# Fitting an antibody to a Rhodococcus HNH protein

How can an antibody cover a surface where greasy side chains lie beside positive charges and exposed backbone? Burying the first is favorable, but the others need new partners once water is displaced. This is the problem posed by a site of strands and loops on the HNH endonuclease signature motif containing protein from Rhodococcus. All structures and outcomes here are computed predictions, plausible but untested by experiment.

Target sequence: HGAPVDARPGKRLVTAEQRVALIARDKGCAFPGCTCVPAWTDAHHIRHWANRGPTVMNNLVLLCRSHHRLMHRKSGFVVKWVIRIGADNKPWFVPPPSIDPGQHPRPANTTFKT

Starting antibody Fv: VH: EVQLVESGGGLVQPGGSLRLSCAASGFTFSEHNMNWVRQAPGKGLEWVGQIKNKAKGSTTHYAESVKGRFTISRDDSKNSLYLQMNSLKTEDTAVYYCARSYAPVNLGLQYWGQGTTVTVSS VL: DIVMTQTPLSLSVTPGQPASISCKSSQSVVDSNGRTLLNWVLQKPGQSPQRLIYEIYDRYSGVPDRFSGSGSGTDFTLKISRVEAEDVGVYYCMQNRGPITFGQGTKLEIK

Structure prediction before any mutation:
Amino acid sequence: HGAPVDARPGKRLVTAEQRVALIARDKGCAFPGCTCVPAWTDAHHIRHWANRGPTVMNNLVLLCRSHHRLMHRKSGFVVKWVIRIGADNKPWFVPPPSIDPGQHPRPANTTFKT
Amino acid sequence: EVQLVESGGGLVQPGGSLRLSCAASGFTFSEHNMNWVRQAPGKGLEWVGQIKNKAKGSTTHYAESVKGRFTISRDDSKNSLYLQMNSLKTEDTAVYYCARSYAPVNLGLQYWGQGTTVTVSS
Amino acid sequence: DIVMTQTPLSLSVTPGQPASISCKSSQSVVDSNGRTLLNWVLQKPGQSPQRLIYEIYDRYSGVPDRFSGSGSGTDFTLKISRVEAEDVGVYYCMQNRGPITFGQGTKLEIK
Repeated sequence: HGAPVDARPGKRLVTAEQRVALIARDKGCAFPGCTCVPAWTDAHHIRHWANRGPTVMNNLVLLCRSHHRLMHRKSGFVVKWVIRIGADNKPWFVPPPSIDPGQHPRPANTTFKT
Repeated sequence: EVQLVESGGGLVQPGGSLRLSCAASGFTFSEHNMNWVRQAPGKGLEWVGQIKNKAKGSTTHYAESVKGRFTISRDDSKNSLYLQMNSLKTEDTAVYYCARSYAPVNLGLQYWGQGTTVTVSS
Repeated sequence: DIVMTQTPLSLSVTPGQPASISCKSSQSVVDSNGRTLLNWVLQKPGQSPQRLIYEIYDRYSGVPDRFSGSGSGTDFTLKISRVEAEDVGVYYCMQNRGPITFGQGTKLEIK
């Protein structure tokens, strides 16, 4: 596992220490171009906890409600965004082919948000 | 749509040289790492090497079996990947694939070309 | 280099029955971010290789849910819950923690 803050990866709930670390990394909603500040975000499991997604920094990203909903599949959709924490320790978003046929990874906006 | 089209394969004698090309389209070529993977007749897949994207200085990495003999290069202005093969041996006989991988995240080899065949024989 | 060892090398399965393919790495394939860089690739007869699974568990877009991956440490498994005729081909595990290496391949045939 990665960072020292990930002491209990088998727990579903994000710790206060992880929340602080996520805010420092993501600075709000990580979705490219989103200006939503940390207070309006929740920690999203990149791979869902029910599907063996651990509660660790490399599997967590902050998303606002709108972008959290965008990542969910409610029915048999075949199209979804892929989120990964890159080697630069920053979130990256890979669009589905229907949005970008080349599937170019887009970096999270990690500058200050107002 | 992402397309990768290899060319330049053919018959060559041991000790000879050959240059393969891979024409890329449907994505921003300069932002991606590119790979060569080969498959000898009736055998499994063998990674040959990788060239990093422009932001990573287009640095190259090679399998031990080809170091010193093969050189990978790219021309981002032509969306093209190249494999220069020198001092060819019969064991270099294979279908050669180009494959795209992501630079900032590791999601494996996502797109593959259809391959070009290299035969090294007397 | 990290050696990837697959078993079995050949597998013959009655349609509708499950299949299981094992892959072992000679050393850890976990990166500095804690991600396990173990992928599965399928090559159908007469075709180029195609992506199947990344990071042990995650299917690429368009891969049927009858394919699943599992593993821990250096031991990994690809399972097909109900084999179909279209699943015929050679399955490779691969790692990219270091320079890319593939397993030997497992040929899946319909019996």

Numbering is sequential along each chain and follows no antibody scheme. Antibody residues are marked heavy or light, and unmarked residues belong to the target. Each variant is built on and compared with the template, the best design so far.

## CDR-H3 and CDR-L2

How should the heavy P104V variant rank against the template in predicted binding?

Prediction: Far above it, and it becomes the template. Valine, like proline, rests against target W92 and P105, although a backbone hydrogen bond to A87 is missing from this model. These contacts do not explain the gain. Removing proline's rigid ring may let CDR-H3 settle more comfortably.

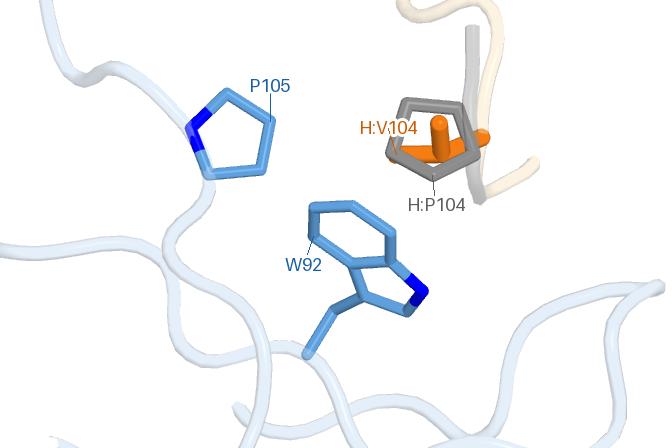
Heavy P104V is shown with the old side chain gray, the new one orange, and target W92 and P105 blue. The close-ups each come from a single predicted structure, whose polar contacts are dashed; only those that persist from model to model count as bonds in the text.

Does modelled binding survive light S61F intact?

Prediction: Yes, about unchanged, and the template stays. Serine at this CDR-L2 position only grazes target P97, while phenylalanine lies against V79 and P97. The added nonpolar contact brings no clear benefit.

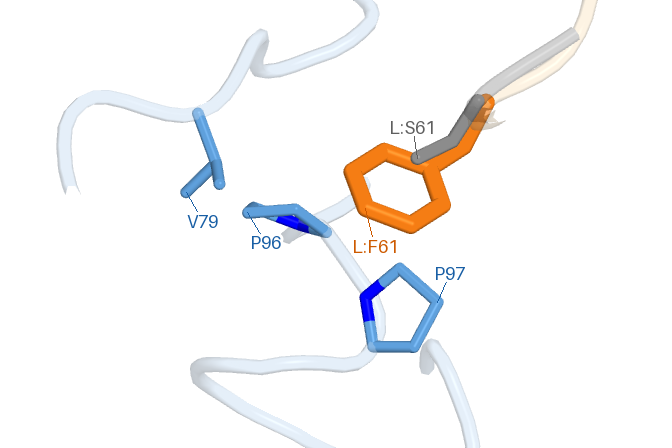
Light S61F is shown with target V79, P96 and P97.

Is binding expected to get worse or better with heavy R100T and heavy V105Y?

Prediction: Much worse, most likely. In the template's CDR-H3, heavy R100 hydrogen-bonds to the G102 backbone, and heavy V105 sits against R84 and W92. The variant cannot be placed reliably. Threonine may be too short or tyrosine too bulky, but their effects cannot be separated.

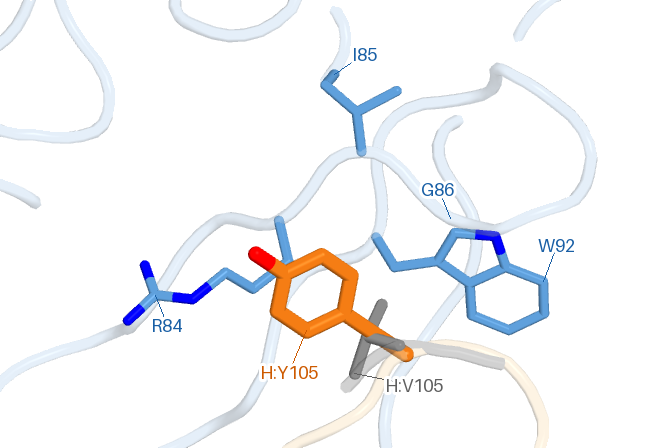
Heavy V105Y is shown with target R84, I85, G86 and W92.

In the model, does heavy V105N tighten or loosen the complex?

Prediction: It loosens it greatly, leaving no trustworthy pose. Asparagine is close to valine in size, so polarity is the likely problem. An amide is a poor partner for the W92 ring and the hydrocarbon stem of R84.

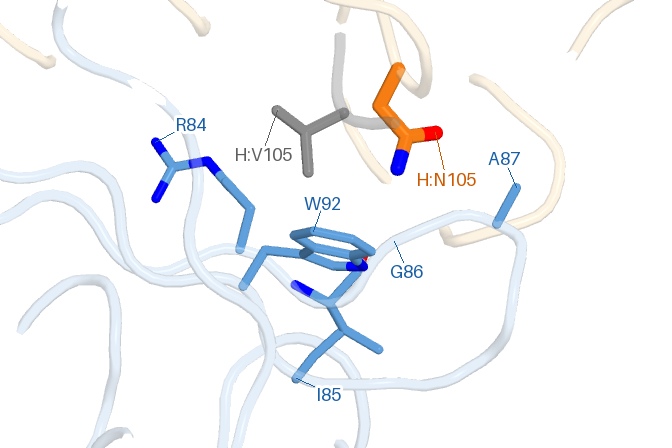
Heavy V105N is laid onto the template's pose, beside target R84, A87 and W92.

Where should a variant with heavy V104R and light D58E rank in predicted binding?

Prediction: Below the template. Arginine keeps the W92 contact, bonds to the A87 backbone and forms a salt bridge with D88, but leaves P105. Light D58 pairs with R47 and R84, whereas glutamate pairs only with R47. Nearby, light E55 loses a backbone bond to R47, and light Y57 loses R52. The new salt bridge apparently cannot offset these losses, and either substitution could be responsible.

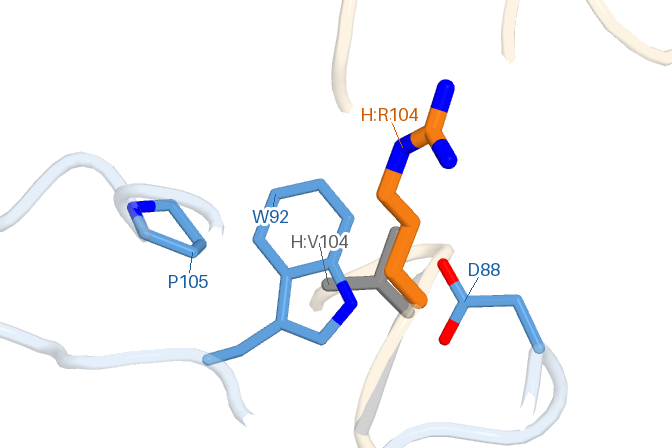
Heavy V104R is shown with target D88, W92 and P105.

## Around target R47 and R84

Does predicted binding survive heavy L107Y with light D58N?

Prediction: No, it weakens sharply. In CDR-H3, leucine touches V82 and R84, but tyrosine keeps only V82. Neutral asparagine gives up the aspartate's salt bridges and scarcely reaches R47. Light R35 trades its N58 and R84 contacts for a bond to the I85 backbone, and light E55 loses its backbone bond to R47. Poorer pairing of the target's arginines is a plausible cause.

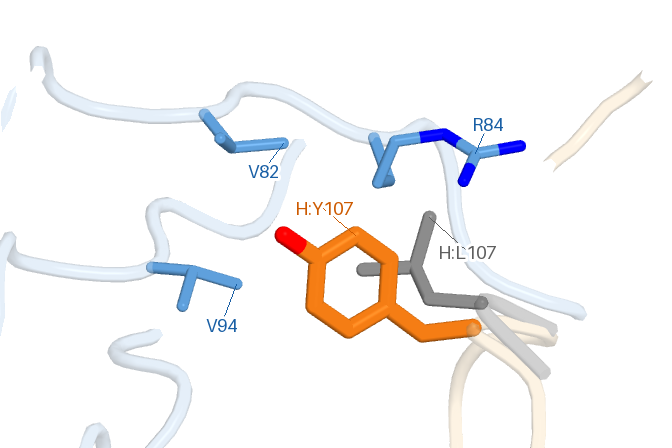
Heavy L107Y is shown with target V82, R84 and V94.

Do light Y57E and light D58Y make modelled binding worse or better?

Prediction: Far worse, most likely. In the template, light Y57 lies against R47 and R52, while light D58 pairs with R47 and R84. The variant has no dependable pose, but the result suggests that the ring and the negative charge cannot simply trade places.

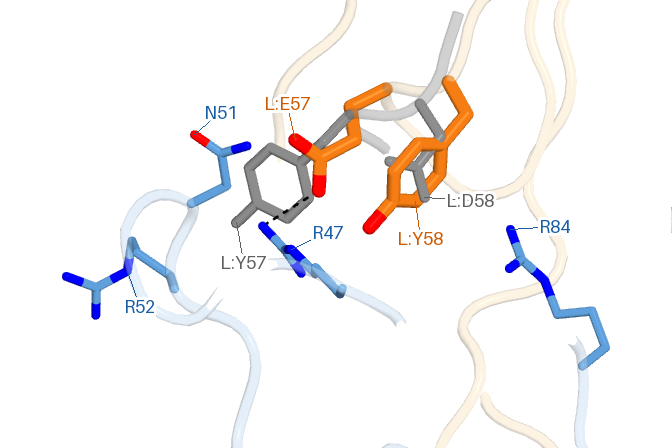
Light Y57E and light D58Y are shown with target R47, N51, R52 and R84.

Do heavy V105I and light R35Y tighten or loosen the computed complex?

Prediction: They tighten it, and both enter the template. Isoleucine keeps valine's contacts with R84 and W92 while adding a little nonpolar bulk. In CDR-L1, tyrosine removes a positive charge close to R84, yet still touches that residue and bonds to the N58 backbone. It also bonds to the I85 backbone and rests against N58 and I85. Reduced repulsion and a closer fit may both contribute.

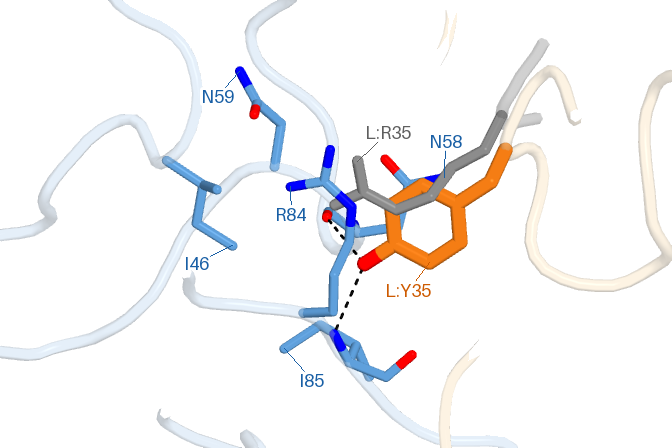
Light R35Y is shown with target N58, N59, R84 and I85.

## The strand face and its neighboring loops

How should heavy Y102R with light G34D rank against the template in modelled binding?

Prediction: Far below it. Heavy Y102 in CDR-H3 covers V94 and P105 and bonds to the Q103 backbone, while light G34 in CDR-L1 just brushes N58. No reliable pose emerges. A charge may be unwelcome on that nonpolar patch, or the light-chain loop may accommodate aspartate poorly.

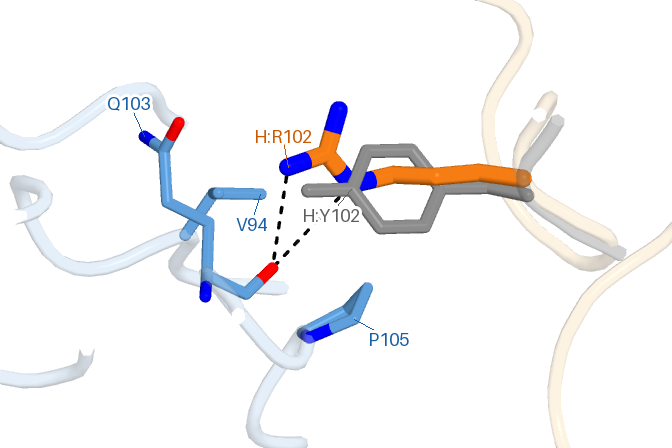
Heavy Y102R is shown with target V94, Q103 and P105.

Is binding expected to survive heavy I105W intact?

Prediction: No, it weakens greatly. Tryptophan keeps R84 and W92 and extends to V94 and P105, but heavy Y102 loses its bond to Q103 and heavy L107 loses V82. The large ring probably crowds its neighbors. Taken with the other substitutions here, this suggests a space suited to a modest aliphatic side chain.

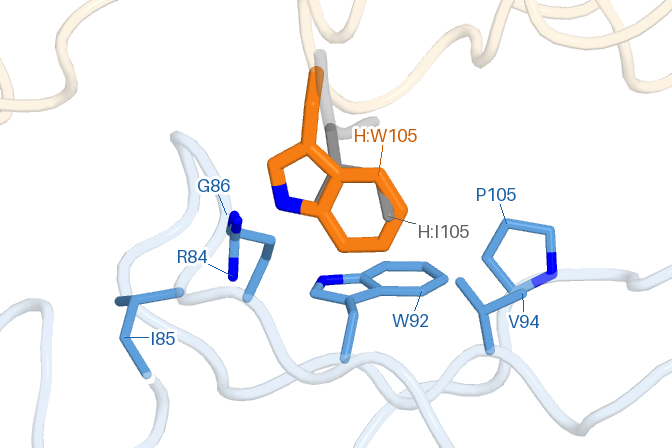
Heavy I105W is shown with target R84, W92, V94 and P105.

Does predicted binding get worse or better with heavy L107I and heavy Y111L?

Prediction: Most likely neither, so the template stays. Isoleucine retains R84 but gives up V82. At the end of CDR-H3, leucine loses tyrosine's hydrogen bond to Q103 and finds no lasting partner. Heavy V2 shifts from G102 to P101. The lost contacts appear dispensable in this setting.

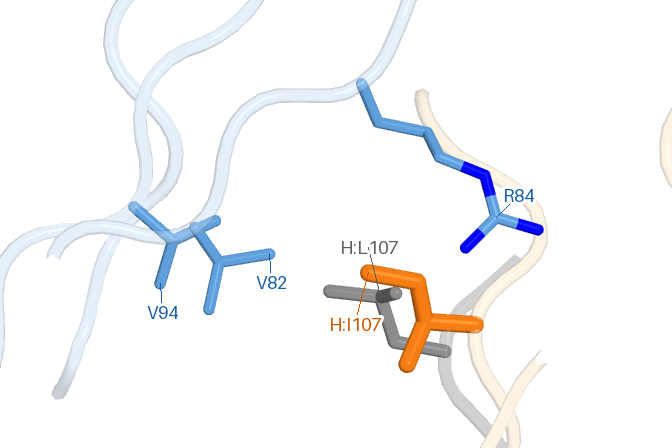
Heavy L107I is shown with target V82, R84 and V94.

In the model, do light E55D and light S61W tighten or loosen the complex?

Prediction: They tighten it, and both are carried forward. Where serine hardly reaches the target, tryptophan spreads over K80, V82, V94, P96, P97 and Q103 and hydrogen-bonds to the K80 backbone, which phenylalanine's ring cannot do. The shorter acid at light 55 keeps its R84 salt bridge and backbone bond to R47, but loses the R47 salt bridge. R84 gains a bond with the heavy N106 backbone while losing light Y54 and light D58. Tryptophan's broad fit is an attractive explanation, though neither substitution is tested alone.

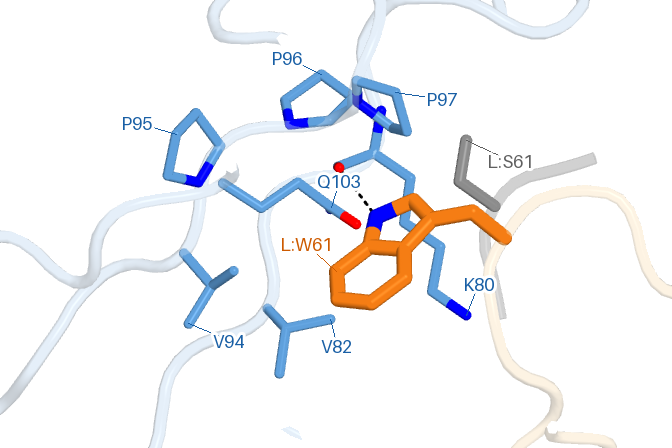
Light S61W is shown with target K80, V82, V94, P96, P97 and Q103.

## The heavy and light flanks

Where should heavy G26E with heavy Y111I rank in predicted binding?

Prediction: Level with the template, which is retained. In CDR-H1, glycine skims G102 and H104, and glutamate skims only G102. Isoleucine drops the tyrosine's bond to Q103. Backbone bonds to A87 and K80 also disappear, while heavy V104 and heavy I105 gain contact with P105, perhaps in compensation.

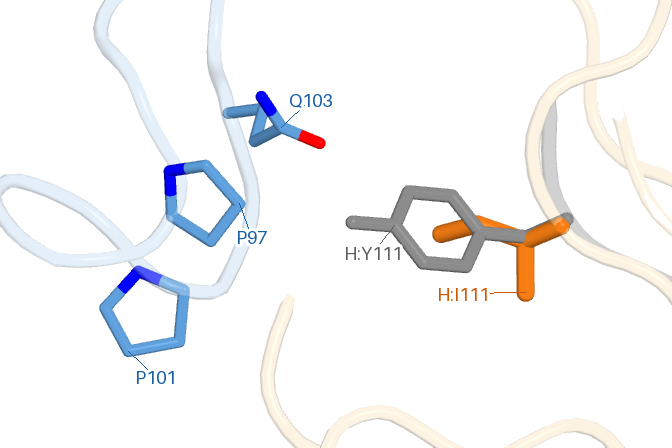
Heavy Y111I is shown with target P97, P101 and Q103.

Does modelled binding come through light Y35N and light W61S intact?

Prediction: No, it weakens. Asparagine hydrogen-bonds to N58 and R84 but lacks tyrosine's packing and its bond to I85. Serine keeps only P97 from tryptophan's broad footprint, and light N33 loses a bond to the G86 backbone. Lost aromatic surface probably matters, though the share of each ring is unknown.

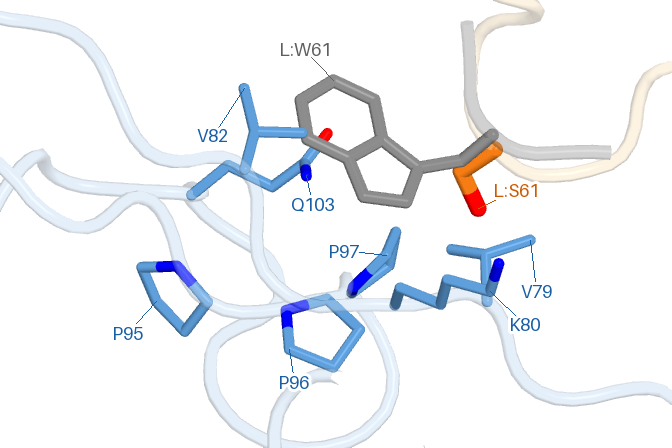
Light W61S is shown with target K80, V82, P96, P97 and Q103.

Should computed binding be worse or better with light G34P and light Y54M?

Prediction: Probably neither, and the template stands. Unlike glycine, proline lies against target P54, N58 and N59, and its backbone bonds to R47. In the framework, methionine touches V82 as tyrosine does. Light D58 regains its R84 salt bridge, but heavy N106 and light N33 lose hydrogen bonds, so gains and losses may cancel.

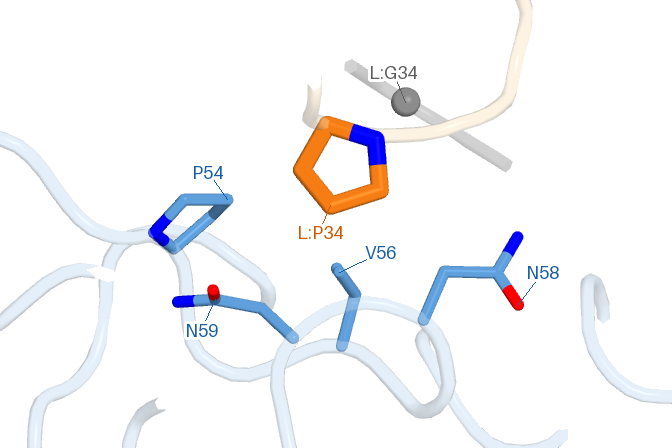
Light G34P is shown near target P54, V56, N58 and N59, with the template laid onto the variant's pose.

Do heavy F27L and light L37Y tighten or loosen the modelled complex?

Prediction: They loosen it greatly. In CDR-H1, phenylalanine lies against H104, whereas leucine meets G102 instead. In CDR-L1, light L37 grazes R84, and tyrosine finds no stable contact. R84 loses heavy N106 and light Y35, although it gains light Y54. Either losing the ring against H104 or disturbing the surroundings of R84 could explain the drop.

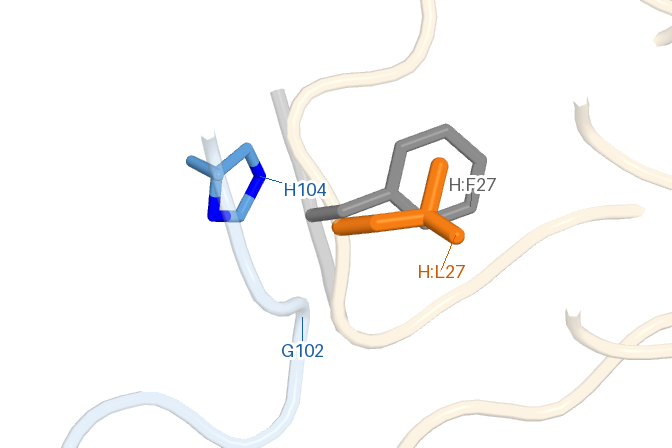
Heavy F27L is shown with target G102 and H104.

How should heavy Y111L alone rank in predicted binding?

Prediction: Level with the template, which is kept. The bond to Q103 disappears, as does the backbone bond from heavy V104 to A87, while heavy V104 and heavy I105 settle against P105. As with the other variants at this position, the tyrosine's hydrogen bond seems to add little overall.

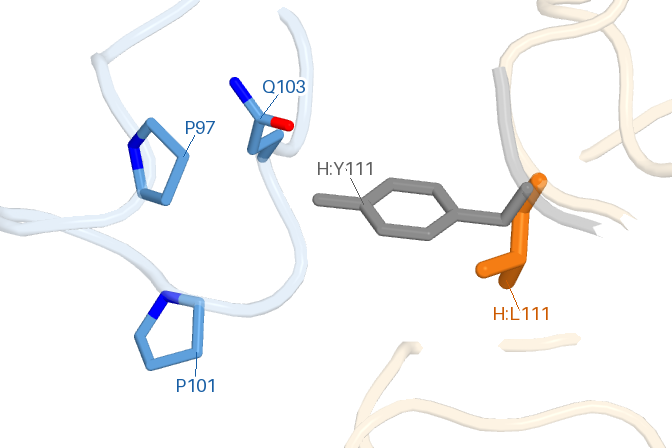
Heavy Y111L is shown with target P97, P101 and Q103.

## The whole interface

The best design carries heavy P104V and V105I with light R35Y, E55D and S61W. It is predicted to bind far better than the start, and its interface is modelled with moderate confidence.

Final sequence: VH: EVQLVESGGGLVQPGGSLRLSCAASGFTFSEHNMNWVRQAPGKGLEWVGQIKNKAKGSTTHYAESVKGRFTISRDDSKNSLYLQMNSLKTEDTAVYYCARSYAVINLGLQYWGQGTTVTVSS VL: DIVMTQTPLSLSVTPGQPASISCKSSQSVVDSNGYTLLNWVLQKPGQSPQRLIYDIYDRYWGVPDRFSGSGSGTDFTLKISRVEAEDVGVYYCMQNRGPITFGQGTKLEIK

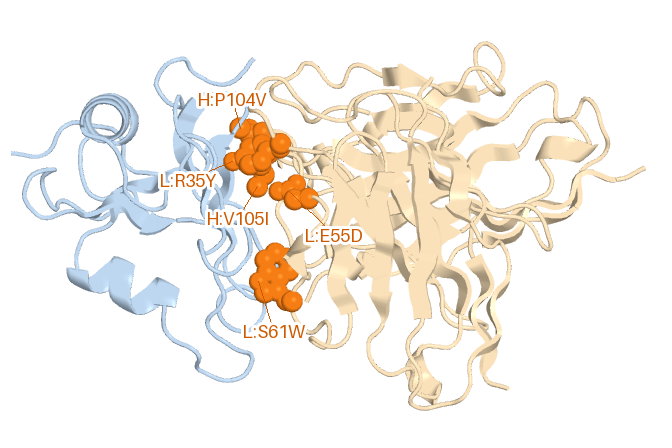
The whole complex is shown with the target pale blue, the antibody pale orange, and side chains that differ from the start as orange spheres.

On the heavy chain, the predictions favor compact nonpolar side chains against target W92 and R84: valine at 104, isoleucine or valine at 105, and leucine or isoleucine at 107. They also support keeping heavy Y102 over V94 and P105, heavy F27 against H104 and heavy R100 by G102, although that evidence comes from paired substitutions. Heavy 111 is more tolerant.

On the light chain, they favor acids at 55 and 58 facing target R84 and R47, tyrosine at 57 against R47, and rings that both cover surface and bond to backbone, namely tyrosine at 35 and tryptophan at 61. These preferences also rest largely on pairs. The predictions argue against proline at heavy 104, polar or oversized side chains at heavy 105, and combinations that strip the target's arginines of their acidic partners.